Nanobody design review: a bacterial DUF1893 domain-containing protein

Target, a DUF1893 domain-containing protein from unclassified bacteria: MKEWQEKIDDLQQAGLTLQVEKAGRVIFASAEPMLKPLLLCLQRRRSDMAGATVIDKIVGRAAAYLCVEGKVAEVITPLASHGAQEVLQQAGIPLQAQRVVAQIMNRDNTGPCPMEQLAGQARSAEEFYQALSARIAVKQAQE

Starting nanobody: QVQLQESGGGLVQAGGSLRLSCAASGNTSSINLIGWYRQAPGKEREFVAAISRGGGTLYADSVKGRFTISRDNAKNTVYLQMNSLKPEDTAVYYCASDSGEYWGQGTQVTVSS

This is the structural model for those sequences.
């Protein structure tokens, strides 16, 4: 079994959605769904995220943009999208994926998930990060 | 809206054992992961262990085989059993939810040689 596949198995056995490692040490871990864990890591642990390995349950274009913004060294996932491959390849960030699908779908399987739609409109990792941050700030103010 | 409170720290001789507790209160149904972190003087905080809502566990390499994380759902409490303690384990131990959204106040563990 390849070392990166063992990391996927460990993530799944622990019930995690995100694990971030640097220099062989876990620096961030979460079991919360969607993009929130990766966004929090970028916002709160940005310097630690740079040069880190990201192991994430699902990597679409949106997650890939956040990884680029965080300047991560590599991405490992059981499931990636074609958009994630494109974003990470353009940024020179290695991707190890067990499966690659055309796009990450919403829960009803009727179309791309909302965050993938937002990421599809962005032209860069920075543009996506600013758009996502603005969207989260508006939602938090309404709560 | 979630409070985490550590207990069980203290002074112990090398080779000894100690059990830390992390009691959660408030809206605990929103917590998917409880983890232990530690910070020694002059060093960066490091991950120790975590347990998910489903019971899955993750350990730092430095504590595998010596530390065990577990949970008691009836008491909303997570435990860290620390065996074969070394002076290098001396630190303030913190429990935290889902990557640090909620933190406890910390409990001191001191391992003497």
């Amino acid at each position: 079994m390849k070392e990166w596949q063992e990391k996927i198995d460990d993530l799944q056995q622990a019930g995690l959605t995100l694990q971030v490692e640097k220099a062989g040490r876990v620096i961030f871990a979460s079991a919360e769904p969607m993009l929130k864990p990766l966004l929090l890591c970028l916002q709160r642990r940005r310097s630690d995220m740079a040069g880190a390995t990201v192991i994430d349950k699902i990597v679409g274009r949106a997650a890939a943009y956040l990884c680029v913004e965080g300047k991560v060294a590599e991405v490992i996932t059981p499931l990636a999208s074609h958009g994630a491959q494109e974003v990470l390849q353009q940024a020179g960030i290695p991707l190890q994926a067990q499966r690659v699908v055309a796009q990450i779908m919403n829960r009803d399987n009727t179309g791309p998930c909302p965050m993938e739609q937002l990421a599809g409109q962005a032209r860069s990792a920075e543009e996506f990060y600013q758009a996502l941050s603005a969207r989260i700030a508006v939602k938090q103010a309404q709560e | 809206q979630v409070q985490l409170q550590e207990s069980g720290g203290g002074l112990v001789q090398a080779g000894g054992s100690l059990r830390l507790s992390c009691a959660a209160s408030g809206n605990t149904s929103s917590i998917n992961l409880i983890g232990w972190y530690r910070q020694a003087p002059g060093k960066e905080r490091e991950f120790v262990a975590a347990i998910s809502r489903g019971g899955g566990t993750l350990y730092a390499d430095s504590v595998k085989g010596r530390f065990t994380i577990s949970r008691d759902n009836a008491k909303n409490t997570v435990y860290l059993q620390m065996n074969s303690l070394k002076p290098e384990d001396t630190a303030v131990y913190y429990c935290a939810s889902d990557s640090g959204e909620y933190w406890g106040q910390g409990t001191q563990v001191t391992v003497s040689s």

The site centers on the target strand from Arg25 to Ser30 and the following loop, Ala31 to Pro33. Ala14 to Gln19 lie to one side, and a helix bearing Lys36, Leu40, Arg44 and Arg45 to the other. Numbering is sequential along each chain and follows no antibody scheme.

The binder meets this surface with all three CDR loops, while its framework Glu46 forms a salt bridge with target Arg25 and its Phe47 rests on target Val26. Each step modifies the incumbent, the best design so far. All structures and binding effects are computed estimates, and none has been tested by experiment.

Step 1. Binder leucine 33 to isoleucine, in CDR1, greatly reduces predicted binding. Leu33 sits against target Leu16, Ala29, Ser30 and Ala31, whereas the variant cannot be placed reliably on the target. The two side chains are equal in size and both hydrophobic, which suggests a problem of shape: isoleucine branches closer to the backbone.

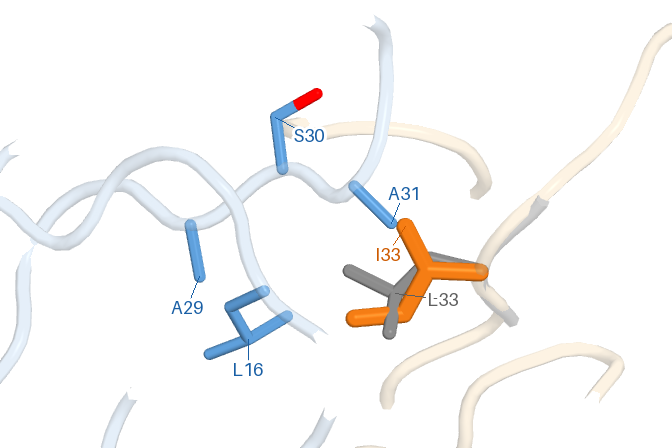
Binder leucine 33 to isoleucine, with the old side chain in gray, the new one in orange, and target Leu16, Ala29, Ser30 and Ala31 in blue. Dashes in these pictures mark polar contacts in a single prediction; only those that persist from model to model count as bonds in the text.

Step 2. With binder arginine 53 to lysine, in CDR2, predicted binding is essentially unchanged. Neither side chain makes a lasting contact with the target, so exchanging one positive group for another probably matters little. Binder Asp98 gains a contact with target Ser30 to no evident benefit, and the starting design remains the incumbent.

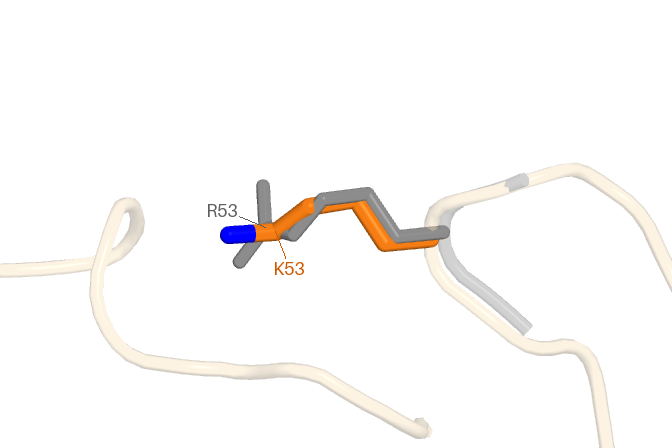
Binder arginine 53 to lysine, with no target residue near enough to be drawn.

Step 3. Two CDR1 substitutions come together, asparagine 32 to histidine and leucine 33 to phenylalanine, and predicted binding is sharply reduced. In the incumbent, Asn32 touches target Ala31, beside the patch that Leu33 covers. The variant has no dependable binding arrangement. Phenylalanine may be too bulky for that patch, though the histidine could also contribute.

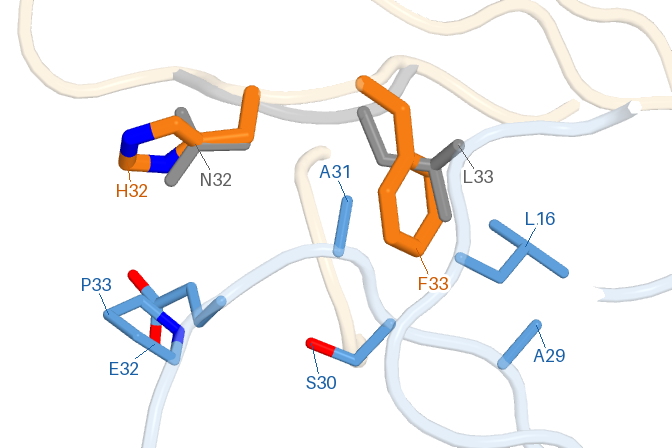
Binder asparagine 32 to histidine and leucine 33 to phenylalanine, overlaid on the incumbent's pose near target Leu16 and Ala29 to Pro33.

Step 4. Pairing asparagine 32 to leucine in CDR1 with serine 99 to methionine in CDR3 leaves predicted binding much reduced. Binder Asn32 contacts target Ala31, while Ser99 lies against target Phe28 and forms a backbone-to-backbone hydrogen bond with Ala29. A longer side chain might obstruct that close approach, but the variant's position is uncertain and the two effects cannot be separated.

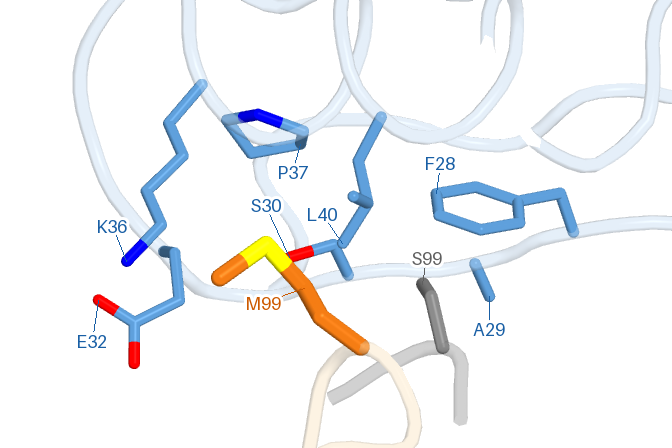
Binder serine 99 to methionine among target residues including Phe28, Ala29, Lys36 and Leu40.

Step 5. Glycine 56 to leucine in CDR2, together with serine 99 to asparagine in CDR3, strongly reduces predicted binding. Binder Gly56 only grazes target Gln13 and Ala14, and the variant yields no trustworthy complex. Leucine could restrict a turn that relies on glycine's flexibility, or asparagine could disturb the backbone pairing with target Ala29.

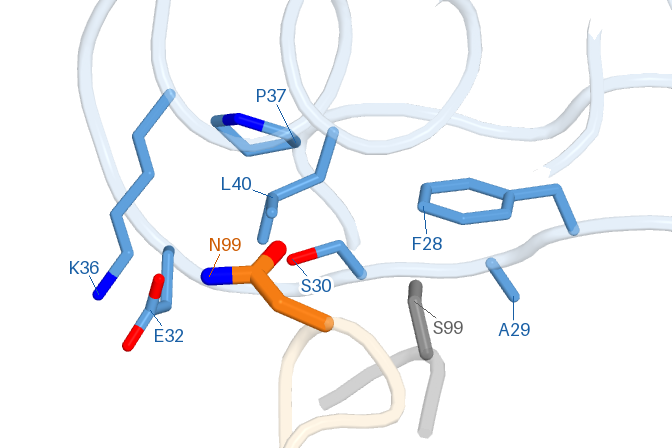
Binder serine 99 to asparagine, overlaid on the incumbent's pose near target Phe28, Ala29, Lys36 and Leu40.

Step 6. The substitutions are asparagine 32 to aspartate in CDR1 and leucine 58 to phenylalanine in CDR2. Predicted binding is greatly reduced. The original residues touch target Ala31 and Gln19 respectively, and their replacements cannot be located with confidence. Repulsion between the aspartate and target Glu32 is one possible cause, and crowding by the phenylalanine ring is another.

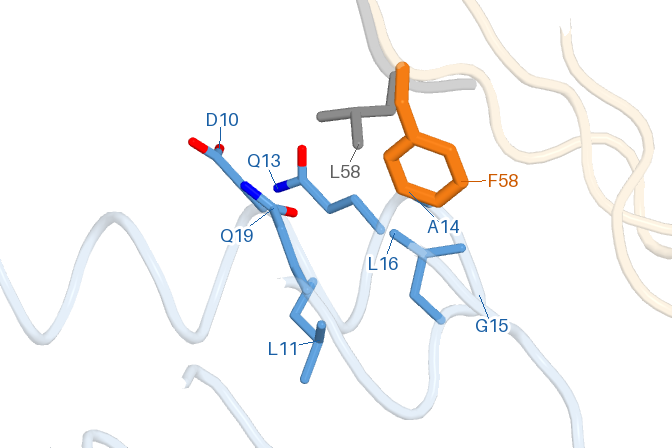
Binder leucine 58 to phenylalanine, overlaid on the incumbent's pose near target Ala14, Leu16 and Gln19.

Step 7. With asparagine 32 to tyrosine in CDR1 and glycine 54 to lysine in CDR2, predicted binding is improved. Binder Tyr32 extends the contact from target Ala31 to Glu32 and Pro33, and binder Asp98 no longer holds its charge close to that of Glu32. Position 54 has no consistent target contact before or after. Aromatic rings pack well against proline, making the tyrosine the likelier cause, although this step does not isolate it. Both substitutions enter the incumbent.

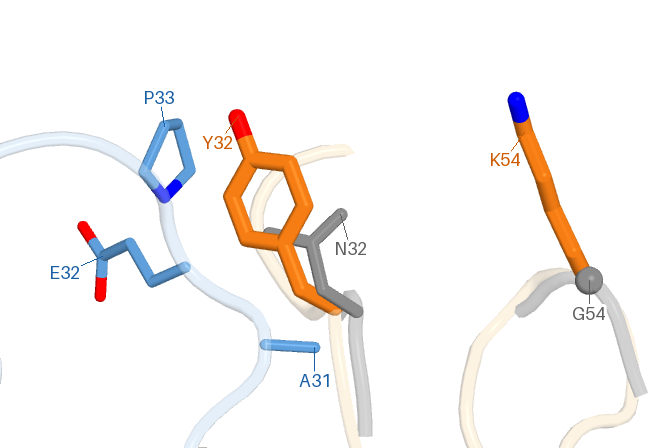
Binder asparagine 32 to tyrosine and glycine 54 to lysine, with target Ala31, Glu32 and Pro33.

Step 8. Tyrosine 32 to phenylalanine in CDR1 and aspartate 98 to glutamate in CDR3 together reduce predicted binding. Binder Phe32 covers the same loop residues as tyrosine. Like the incumbent's Asp98, Glu98 hydrogen-bonds to target Ser30 and the backbone of Ala31 and Glu32, but it brings its negative charge near Glu32. Binder Ser99 also loses a hydrogen bond to target Ser30 and a contact with Leu40. The longer acid may fit less well, though the missing tyrosine hydroxyl could matter too.

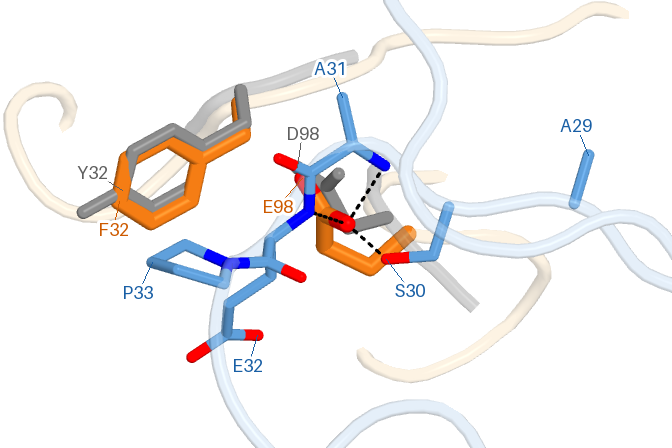
Binder tyrosine 32 to phenylalanine and aspartate 98 to glutamate, beside target Ala29 to Pro33.

Step 9. After leucine 58 to threonine in CDR2, predicted binding is reduced by a wide margin. The incumbent's Leu58 rests on target Val26, whereas Thr58 merely brushes Ala14, Leu16 and Gln19. Binder Asp98 also comes near the like charge of target Glu32 again. The shorter, more polar threonine appears unable to replace leucine's hydrophobic contact.

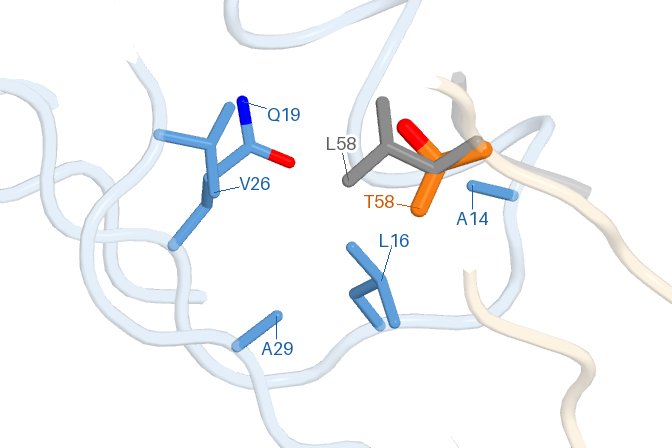
Binder leucine 58 to threonine, with target Ala14, Leu16, Gln19, Val26 and Ala29.

Step 10. Binder tyrosine 32 to methionine sharply reduces predicted binding. Methionine still touches target Ala31 and Glu32 but loses Pro33. Binder Asp98 moves its charge close to target Glu32, and binder Ser99 gives up its hydrogen bond to target Ser30. This single substitution shows that Tyr32 matters to the prediction, perhaps because a rigid ring both covers the proline and steadies the neighboring CDR3 contacts.

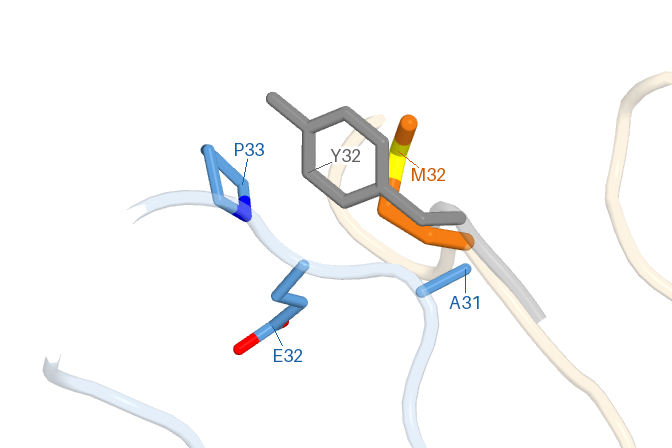
Binder tyrosine 32 to methionine, beside target Ala31, Glu32 and Pro33.

Step 11. With glycine 100 to glutamate in CDR3, predicted binding is greatly improved. Binder Gly100 offers only a hydrogen bond from its backbone to target Arg44. Glu100 keeps that bond, lies against target Phe28 and forms a salt bridge with Arg45, while the backbone of binder Ser99 also gains a bond to Arg44. Glutamate seems to suit both features of this surface, with its methylene groups available to the aromatic ring and its carboxylate to the basic helix. The variant becomes the incumbent.

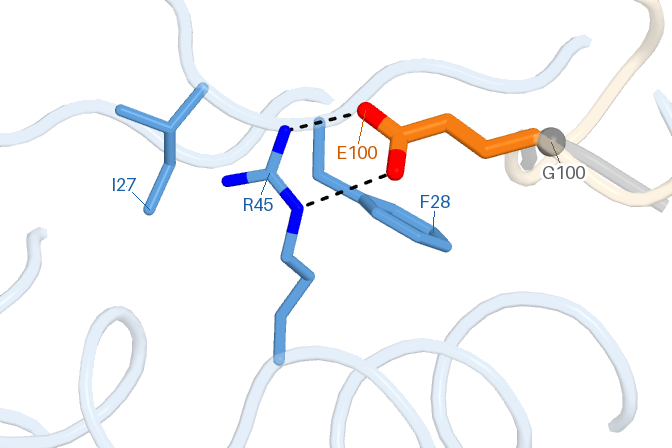
Binder glycine 100 to glutamate, with target Ile27, Phe28 and Arg45.

Step 12. CDR3 takes serine 99 to histidine and glutamate 101 to asparagine, and predicted binding is much reduced. Binder His99 hydrogen-bonds to target Glu32, adds contacts with Lys36 and Pro37, and retains those with Leu40 and Arg44. However, it loses Phe28 and the backbone pairing with Ala29. Binder Asn101 trades a salt bridge with target Lys36 for a hydrogen bond to Arg44. The new contacts apparently fail to compensate for the old, and either substitution could be responsible.

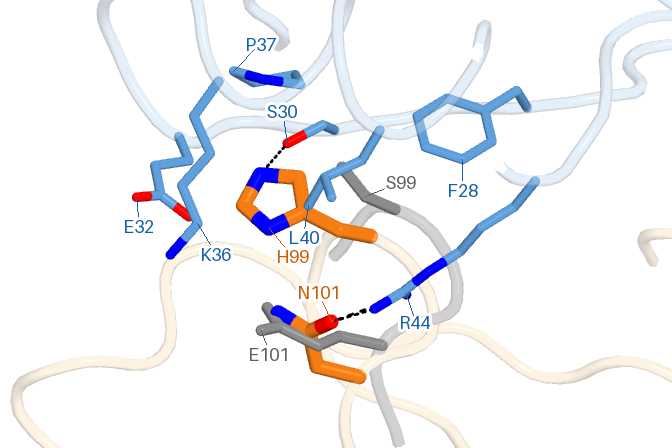
Binder serine 99 to histidine and glutamate 101 to asparagine, near target Phe28, Glu32, Lys36 and Arg44.

Step 13. Binder aspartate 98 to leucine strongly reduces predicted binding. Asp98 hydrogen-bonds to target Ser30 and the backbone of Ala31 and Glu32, and without it no reliable complex emerges. Leucine has a similar branched outline, but its side chain cannot accept hydrogen bonds. Those bonds therefore seem to outweigh any cost of having an acid beside target Glu32.

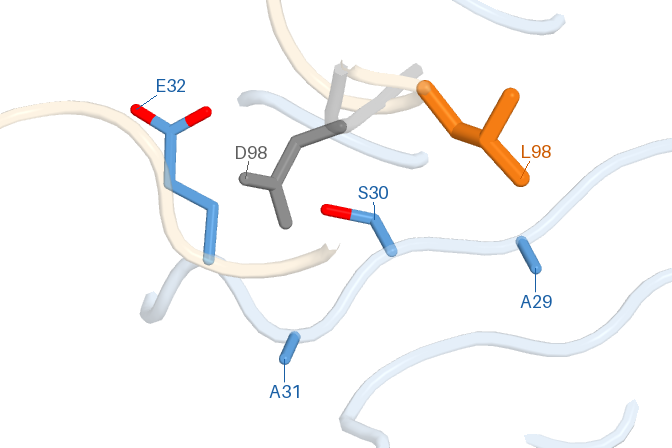
Binder aspartate 98 to leucine, overlaid on the incumbent's pose near target Ala29 to Glu32.

Step 14. When leucine 33 to phenylalanine in CDR1 accompanies aspartate 98 to glycine in CDR3, predicted binding is greatly reduced. The variant's placement is unresolved. Glycine removes the side chain that bonds to target Ser30 through Glu32, and phenylalanine adds bulk where leucine meets target Leu16 and Ala29. Either change, or both, could explain the loss.

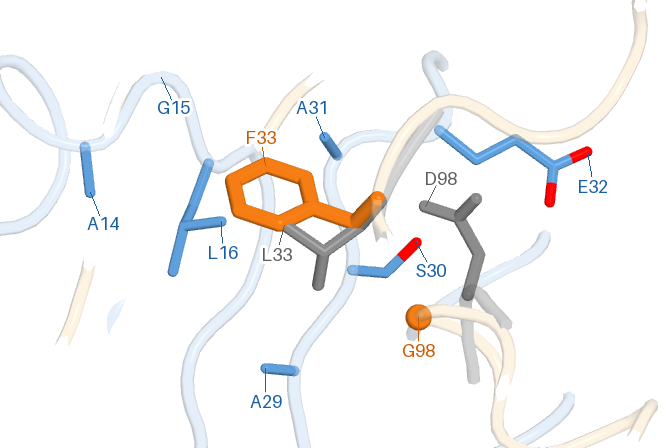
Binder leucine 33 to phenylalanine and aspartate 98 to glycine, overlaid on the incumbent's pose near target Leu16 and Ala29 to Glu32.

Step 15. Serine 52 to leucine in CDR2 plus aspartate 98 to tyrosine in CDR3 leaves predicted binding sharply reduced. Binder Ser52 hydrogen-bonds to the backbone of target Ala14 and sits against Gly15, so both substitutions put bulky groups where short polar ones meet target backbone. Crowding and lost hydrogen bonds are plausible causes, but the modeled complex is too uncertain to confirm them.

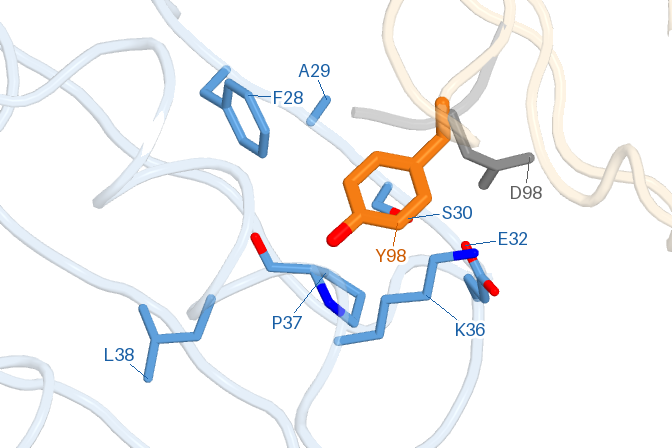
Binder aspartate 98 to tyrosine, overlaid on the incumbent's pose near target Phe28, Ser30, Glu32 and Lys36.

The best design is the incumbent from step 11, carrying asparagine 32 to tyrosine, glycine 54 to lysine and glycine 100 to glutamate. Its predicted binding is greatly improved over the start, and its interface is modeled with confidence.

Final nanobody: QVQLQESGGGLVQAGGSLRLSCAASGNTSSIYLIGWYRQAPGKEREFVAAISRKGGTLYADSVKGRFTISRDNAKNTVYLQMNSLKPEDTAVYYCASDSEEYWGQGTQVTVSS

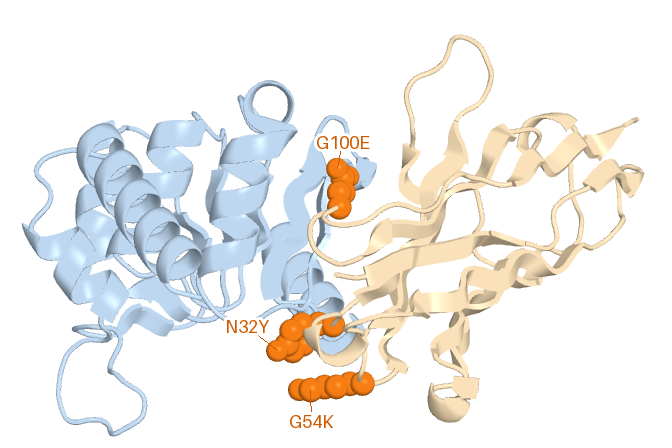
The final complex, with the target in pale blue, the binder in pale orange and the side chains that differ from the start as orange spheres.

Against this target, the predictions favor a close fit along the strand and loop, supported by acidic residues facing the basic helix. In CDR1 they favor Tyr32, an aromatic ring reaching target Pro33, and the particular shape of Leu33. In CDR3 they favor Asp98 as a short hydrogen-bond acceptor and Glu100 for target Phe28 and Arg45. In CDR2 they favor hydrophobic Leu58 beside target Val26.

The binder's small Ser52 and Ser99, and Glu101 opposite target Lys36, also look worth keeping, although each is changed only in combination. Its framework Glu46 and Phe47 make contacts that no step probes, and positions 53 and 54 make no steady ones. The predictions argue against isoleucine at 33, methionine at 32, threonine at 58 and loss of the carboxylate at 98. More tentatively, they disfavor added bulk at 33, 52 and 99, where the binder runs close to the target's backbone.